A nanobody interface on a bacterial ABC transporter

The surface covered by this nanobody is a largely helical, highly charged patch on an ABC transporter from Bacillales. Acidic side chains and arginines lie among a few hydrophobic residues, and a short loop adjoins the helices.

The target sequence, which may represent a single domain, is: MIITDKKLIEIYDNWQEKLDADEWYFSNAFESISKDMSSESAFNYIPEVIYILLNLYEDYLIWETLYFLIDLYRIAETTEIHPTLDKNWSALREHIQKYEDSYSTPYQELKRFLRIKK

The starting nanobody sequence is: EVQLVESGGGLVQPGGSLRLSCAASGFLFELWYMSWVRQAPGKGLEWVATINEDGDETDYVDSVKGRFTISRDNAKKSLYLQMNSLRAEDTAVYYCAKVLNIRGQERSRGQGTLVTVSS

A model of the two together, with the target as the first chain:
Amino acid sequence: MIITDKKLIEIYDNWQEKLDADEWYFSNAFESISKDMSSESAFNYIPEVIYILLNLYEDYLIWETLYFLIDLYRIAETTEIHPTLDKNWSALREHIQKYEDSYSTPYQELKRFLRIKK
Amino acid sequence: EVQLVESGGGLVQPGGSLRLSCAASGFLFELWYMSWVRQAPGKGLEWVATINEDGDETDYVDSVKGRFTISRDNAKKSLYLQMNSLRAEDTAVYYCAKVLNIRGQERSRGQGTLVTVSS
């Protein structure tokens, strides 16, 4: 599966310059994607975020994007593990653990939110 | 159908206490961060406090630390603000807000309850 939402991909282009200009850059950018989503649309968007996470190689970007994934679950009004997340969990965990210093708060929060023990 | 209904406001003397309540409905209350925000007469909105889903992590604006306590009861779908040692500058309309995350991205806000701190 590939990332299909150009708006999501573009968030990460020149992100350091954008963040330097606006400390709220990621919050605003992610909100622009999620603000009009229904619960169903938020749940169906989860695969886009899973594939972005697997292709991020900066701990800060992974940290920000994990918080966005949790936000999508709040909007979706469910703790059901999306099939894409379930299928890719082992790869995602291994990837995150390479880049996350001390297994950051959002990774542990995601596991707690979804009741993932592994 | 999201509803947030604040209550418990009123007139109180400096040094007094009040307890605000917010009854929530129309969403899975237990999945959301919740906040109190306030608006003093003629001023903009000010964030006051935020609490996570389980109630075990809280944060406050510096001006209320040690005096105000945010709490929640997920079984009753209710949010609370215990306000002690009230000062004149605490006079404001207090709003309960459903927020997406710790950064305070507000998705819904109630109509507010007025707190007046005056001699």

All structures and effects described here come from a prediction model and its assessment of the interface, not from measurement. Residues are numbered sequentially along each chain rather than by an antibody scheme. Each candidate is made from the running best, initially the starting design, and is compared with it. Mutations always refer to the binder, whose three binding loops are CDR1, CDR2 and CDR3.

The first candidate combines p.Leu31Asp in CDR1 with p.Glu53Leu in CDR2. Leu31 rests against target Glu77 and Phe113 and hydrogen-bonds through its backbone to target Arg74, with which Glu53 forms a salt bridge. The pair is predicted to impair binding severely, and the nanobody can no longer be placed reliably. Lost hydrophobic contact and a lost charge pair are both plausible causes.

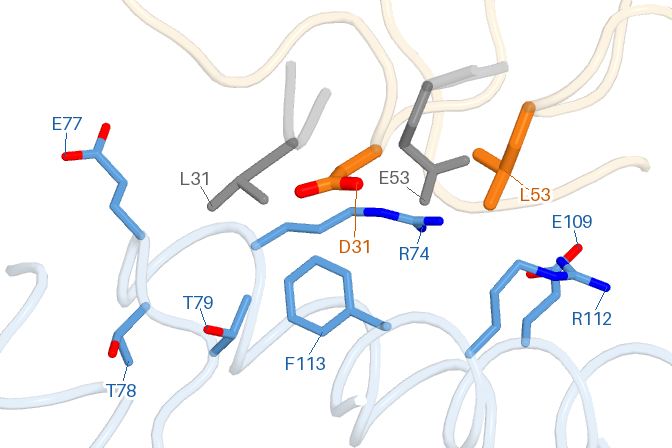
Mutations p.Leu31Asp and p.Glu53Leu, with old side chains gray, new ones orange, and target residues including Arg74, Glu77 and Phe113 blue. The close-ups each come from a single predicted structure, whose polar contacts are dashed; the description keeps to bonds found in a majority of the models.

In CDR3, p.Asn101Ile replaces an amide that hydrogen-bonds to target Asp71. Predicted binding is greatly impaired. No dependable complex emerges, but isoleucine's side chain cannot donate a hydrogen bond and would probably leave the carboxylate without its partner.

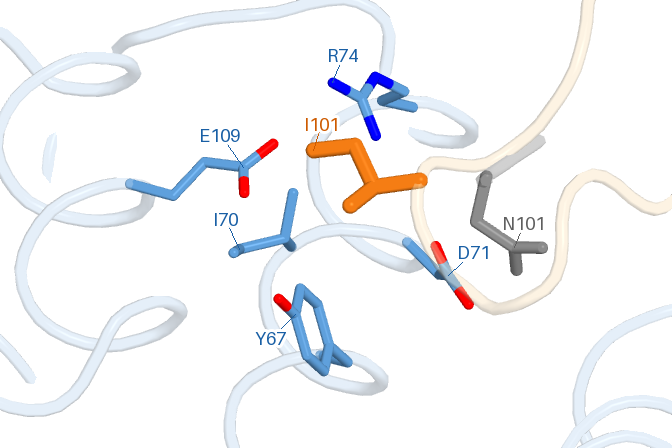
Mutation p.Asn101Ile with target Tyr67, Asp71 and Arg74.

Mutation p.Asn101Asp keeps the shape of the asparagine that bonds to target Asp71 but makes it an acid. This is predicted to impair binding sharply, leaving the nanobody's position uncertain. Shape alone appears insufficient, presumably because one negative charge would now face another.

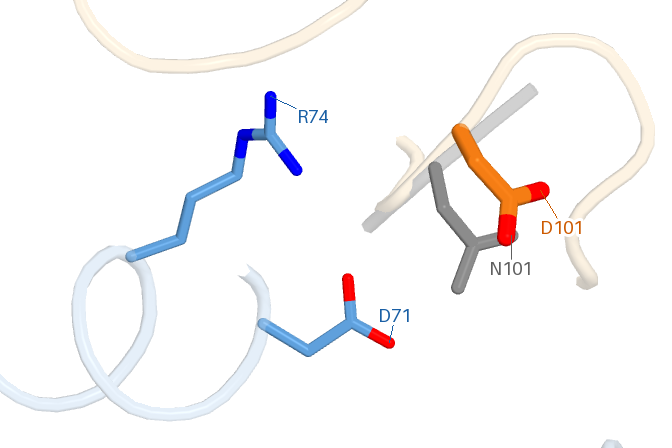
Mutation p.Asn101Asp, laid onto the earlier design's pose, with target Asp71 and Arg74.

Further along CDR3, p.Arg107Gln changes a residue that hydrogen-bonds to target Ser34 and lies against target Ile75. Binding is predicted to be heavily impaired, with no trustworthy arrangement of the chains. Glutamine may lack the reach or the positive charge that suits this site.

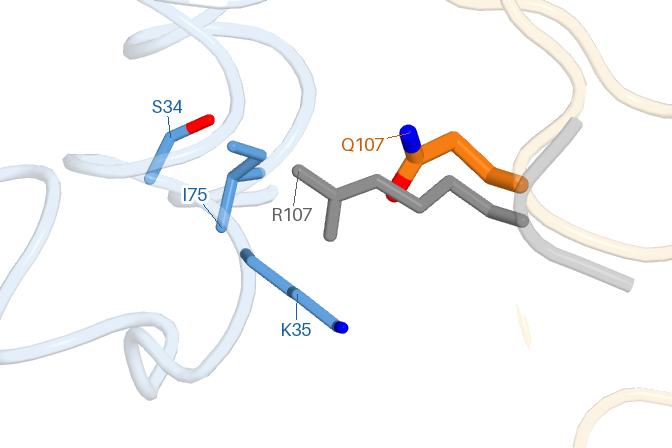
Mutation p.Arg107Gln with target Ser34, Lys35 and Ile75.

Pairing p.Asn101Tyr with p.Arg107His puts rings in place of the residues that contact target Asp71 and target Ser34 and Ile75, respectively. The model predicts strongly impaired binding and cannot settle on a complex. Either ring might fit poorly, and their effects cannot be separated.

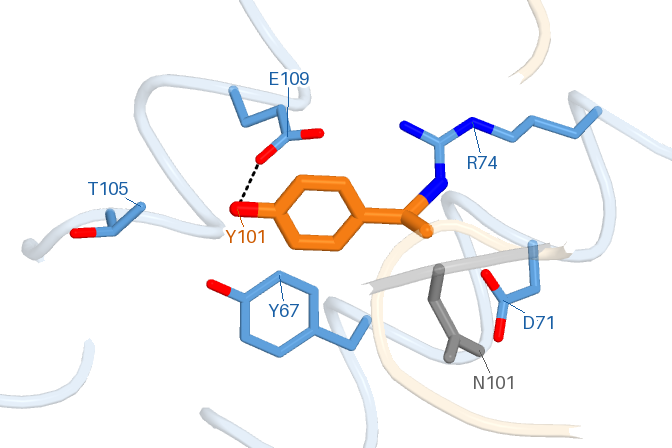
Mutation p.Asn101Tyr with target Tyr67, Asp71 and Arg74.

The next candidate carries p.Trp32Tyr in CDR1 and p.Leu100Lys in CDR3. Trp32 leans on target Arg74 and hydrogen-bonds to target Glu77. Leu100 sits against target Asp71, Arg74 and Ile75, with its backbone bonded to that arginine. Together the mutations are predicted to impair binding greatly. The new contacts are unresolved, although a smaller ring and a charge in a packed position could each disturb the fit around Arg74.

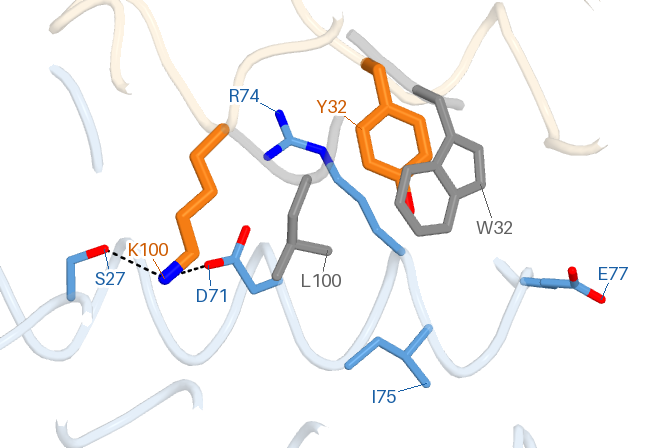
Mutations p.Trp32Tyr and p.Leu100Lys with target Asp71, Arg74, Ile75 and Glu77.

On its own, p.Trp32Gln removes the indole that touches target Arg74 and Glu77. Modelled binding is severely impaired, and the docking is unreliable. Glutamine can still donate a hydrogen bond, which suggests that tryptophan's broad face or exact geometry matters.

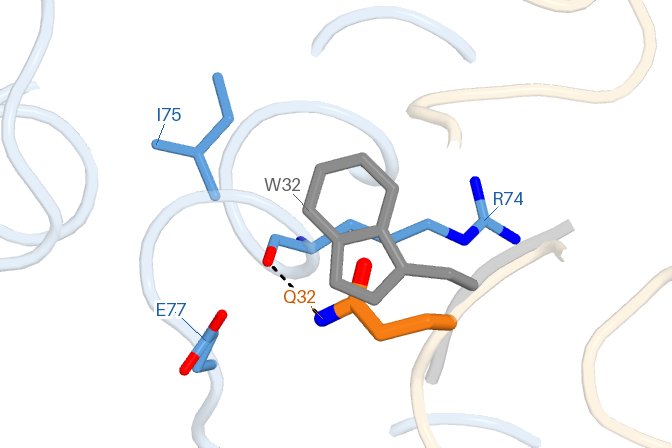
Mutation p.Trp32Gln with target Arg74, Ile75 and Glu77.

Another candidate joins p.Tyr33Glu in CDR1 to p.Leu100Gln. Tyr33 lies against target Arg74 and hydrogen-bonds to target Glu109, while Leu100 covers target Asp71, Arg74 and Ile75. The combination is predicted to impair binding drastically and yields no credible placement. Repulsion from Glu109, loss of leucine's nonpolar surface, or both could be responsible.

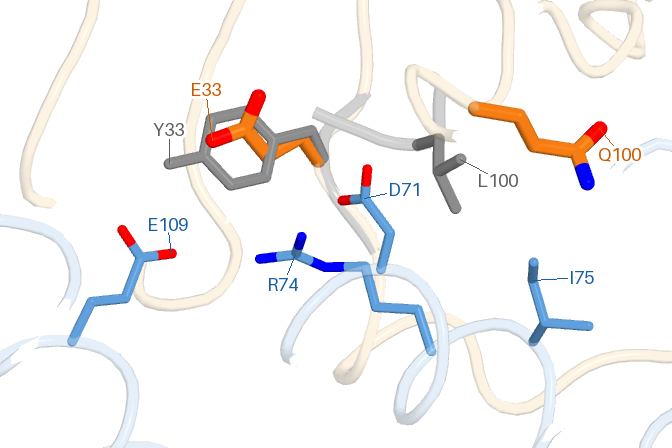
Mutations p.Tyr33Glu and p.Leu100Gln, laid onto the earlier design's pose, with target Asp71, Arg74, Ile75 and Glu109.

In CDR1, p.Leu28Pro alters a residue that touches target Glu77 and bonds to it through the binder's backbone. This mutation is predicted to impair binding. Proline still touches Glu77, but the hydrogen bond disappears, as does one between binder Arg107 and target Ser34. Proline's lack of a backbone NH is a likely reason.

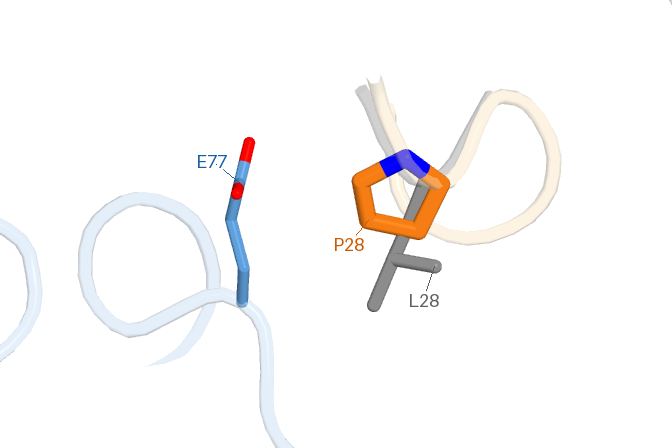
Mutation p.Leu28Pro with target Glu77.

With p.Asn101Gln, the amide that bonds to target Asp71 moves outward by one methylene. Predicted binding is greatly impaired, and no clear binding mode remains. Since the functional group is unchanged, the position seems sensitive to length.

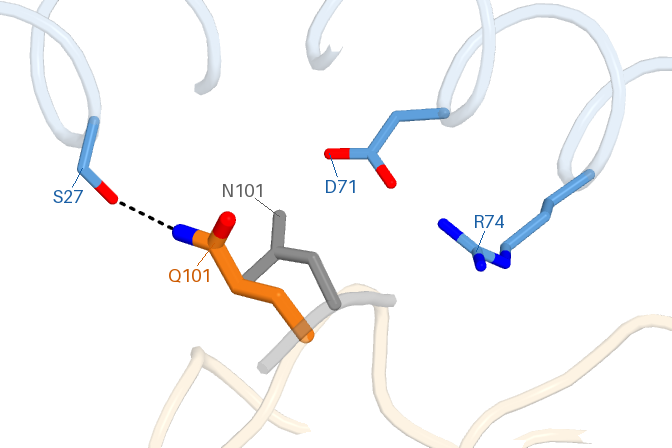
Mutation p.Asn101Gln with target Ser27, Asp71 and Arg74.

Mutations p.Leu28Val and p.Leu100Ile replace the leucine beside target Glu77 and the leucine over target Asp71, Arg74 and Ile75. They are predicted to impair binding severely, with a structure too uncertain to interpret. Both new residues are hydrophobic but branch nearer the backbone, which could upset the fit at either site.

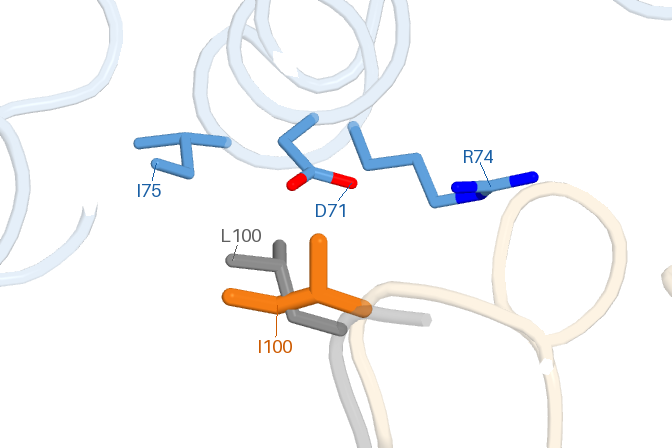
Mutation p.Leu100Ile with target Asp71, Arg74 and Ile75.

Mutation p.Asn101His offers target Asp71 an imidazole in place of its amide partner. The prediction is strongly impaired binding, again without a reliable complex. Histidine can donate a hydrogen bond, so this result, with the other replacements here, suggests a need for asparagine's size as well as its chemistry.

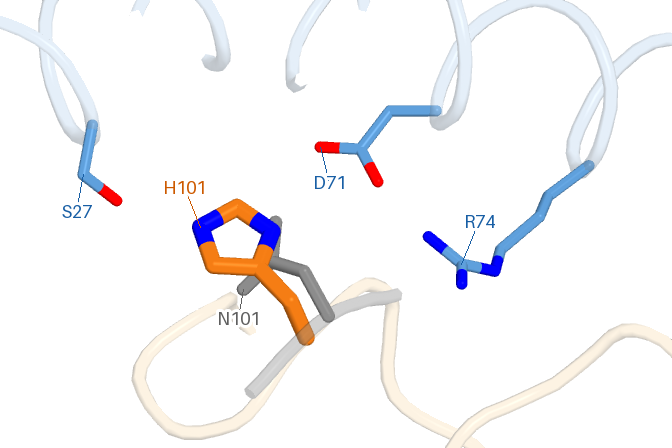
Mutation p.Asn101His with target Ser27, Asp71 and Arg74.

Mutation p.Leu28Asn puts a small amide where leucine touches target Glu77 and makes a backbone hydrogen bond to it. It is predicted to improve binding and enters the running best. Asn28 keeps both contacts and adds a hydrogen bond to the backbone of Glu77, while binder Trp32 now also rests against that residue. Unlike proline, asparagine retains the backbone NH, and its polar side chain probably secures the target loop further.

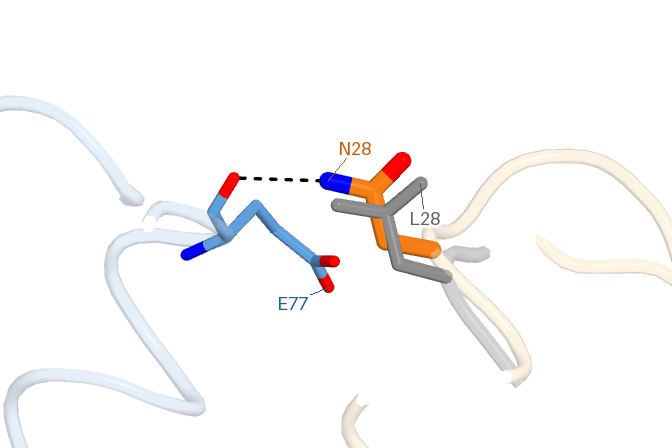
Mutation p.Leu28Asn with target Glu77.

On this background, p.Arg107Thr shortens a residue that contacts target Ser34 and Ile75 and here also forms a salt bridge with target Glu31. Binding is predicted to be impaired. Threonine makes no persistent target contact, and binder Gln105 loses its bond to the backbone of target Ser27. As with glutamine, insufficient reach or charge is the probable explanation, and arginine is retained.

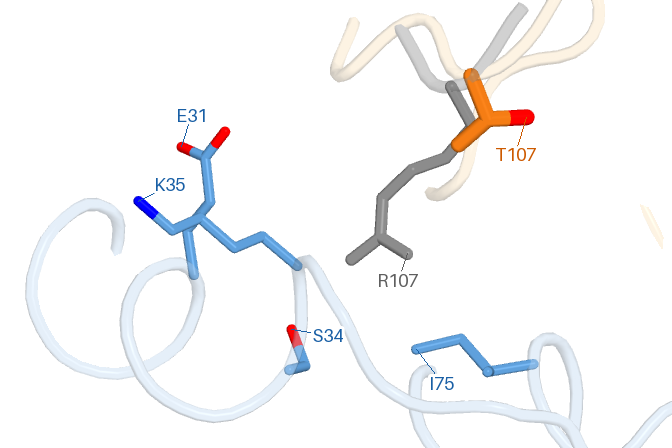
Mutation p.Arg107Thr with target Glu31, Ser34 and Ile75.

In CDR2, p.Glu53Asp shortens the acid paired with target Arg74. The model predicts improved binding, so the mutation is carried forward alongside Asn28. Asp53 forms salt bridges with both Arg74 and Arg112 of the target. Engaging the second arginine apparently outweighs the nearby negative charge of target Glu109.

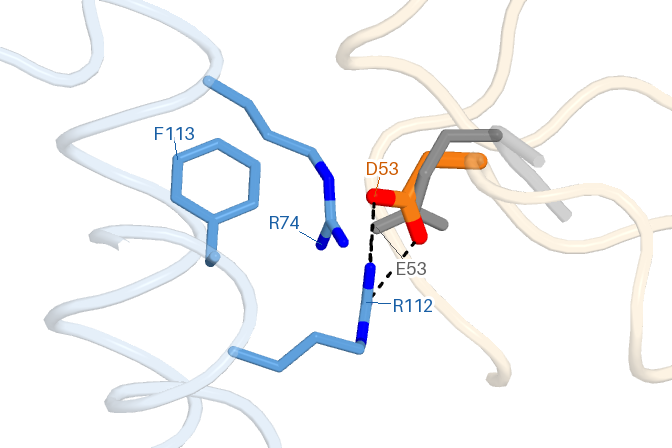
Mutation p.Glu53Asp with target Arg74, Arg112 and Phe113.

In CDR3, p.Gln105His replaces a residue hydrogen-bonded to the backbone of target Ser27. Predicted binding is essentially unchanged, and the running best keeps glutamine. Histidine bonds to Ser27 and lies against target Glu31, while binder Asp53 loses its salt bridge to target Arg74. These gains and losses may roughly cancel.

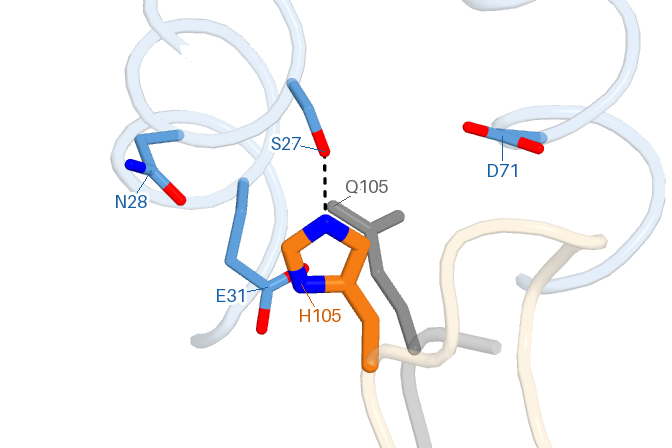
Mutation p.Gln105His with target Ser27 and Glu31.

A further candidate combines p.Glu57Ser in CDR2 with p.Ile102Tyr in CDR3, where neither original residue consistently touches the target. The pair is predicted to improve binding, and both mutations join the running best. Tyr102 settles against target Trp63 and Tyr67, Ser57 makes no lasting contact, and a salt bridge from binder Lys98 to target Glu77 is lost. The added aromatic packing is a plausible explanation, but neither mutation is tested alone, and removing an acid might also help against this acid-rich surface.

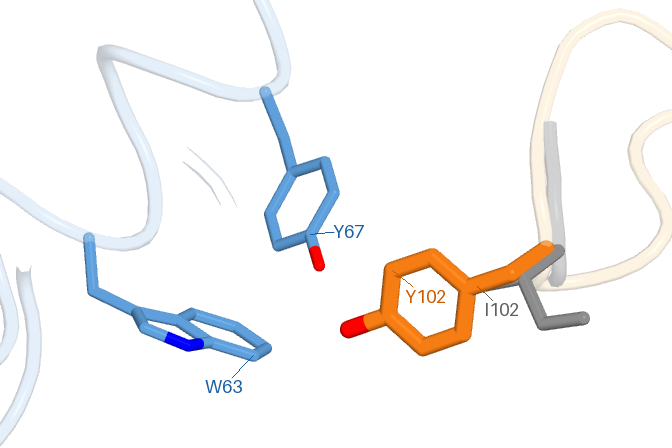
Mutation p.Ile102Tyr with target Trp63 and Tyr67.

The best design overall carries p.Leu28Asn, p.Glu53Asp, p.Glu57Ser and p.Ile102Tyr. Together they are predicted to improve binding greatly over the starting design, and the interface is modelled with confidence.

Its sequence is: EVQLVESGGGLVQPGGSLRLSCAASGFNFELWYMSWVRQAPGKGLEWVATINDDGDSTDYVDSVKGRFTISRDNAKKSLYLQMNSLRAEDTAVYYCAKVLNYRGQERSRGQGTLVTVSS

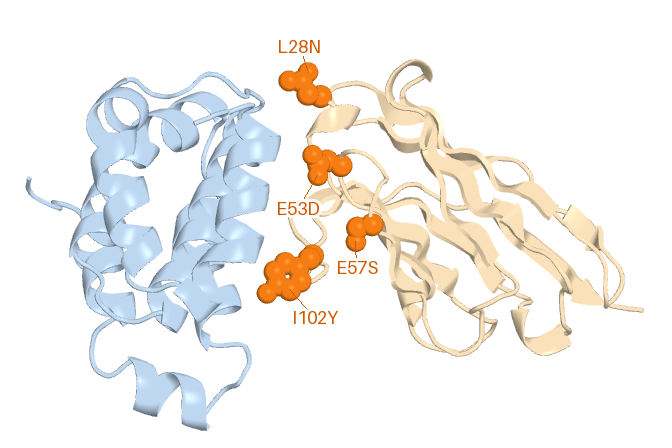
The whole final complex, with the target pale blue, the binder pale orange and side chains that differ from the start as orange spheres.

The predictions favor a binder that surrounds target Arg74. Binder Trp32 and Tyr33 provide aromatic faces, Leu31 and Leu100 provide backbone hydrogen bonds and neighboring hydrophobic contact, and a short acid at position 53 pairs with the arginine while joining binder Asp54 at target Arg112. Around this center, they favor asparagine at binder position 101 for target Asp71, asparagine at 28 for target Glu77, and a long arginine at 107 for target Ser34 and Ile75. Binder Arg103, which is never varied, pairs with target Glu64. Tyrosine at 102, facing target Trp63 and Tyr67, is favored in combination with serine at 57, and position 105 accepts glutamine or histidine.

The predictions argue against proline at binder position 28, glutamine at 32, shorter residues at 107 and every tested replacement of Asn101, however conservative. Changes at binder Leu31, Tyr33 and Leu100 also look unfavorable, although that evidence comes only from paired mutations.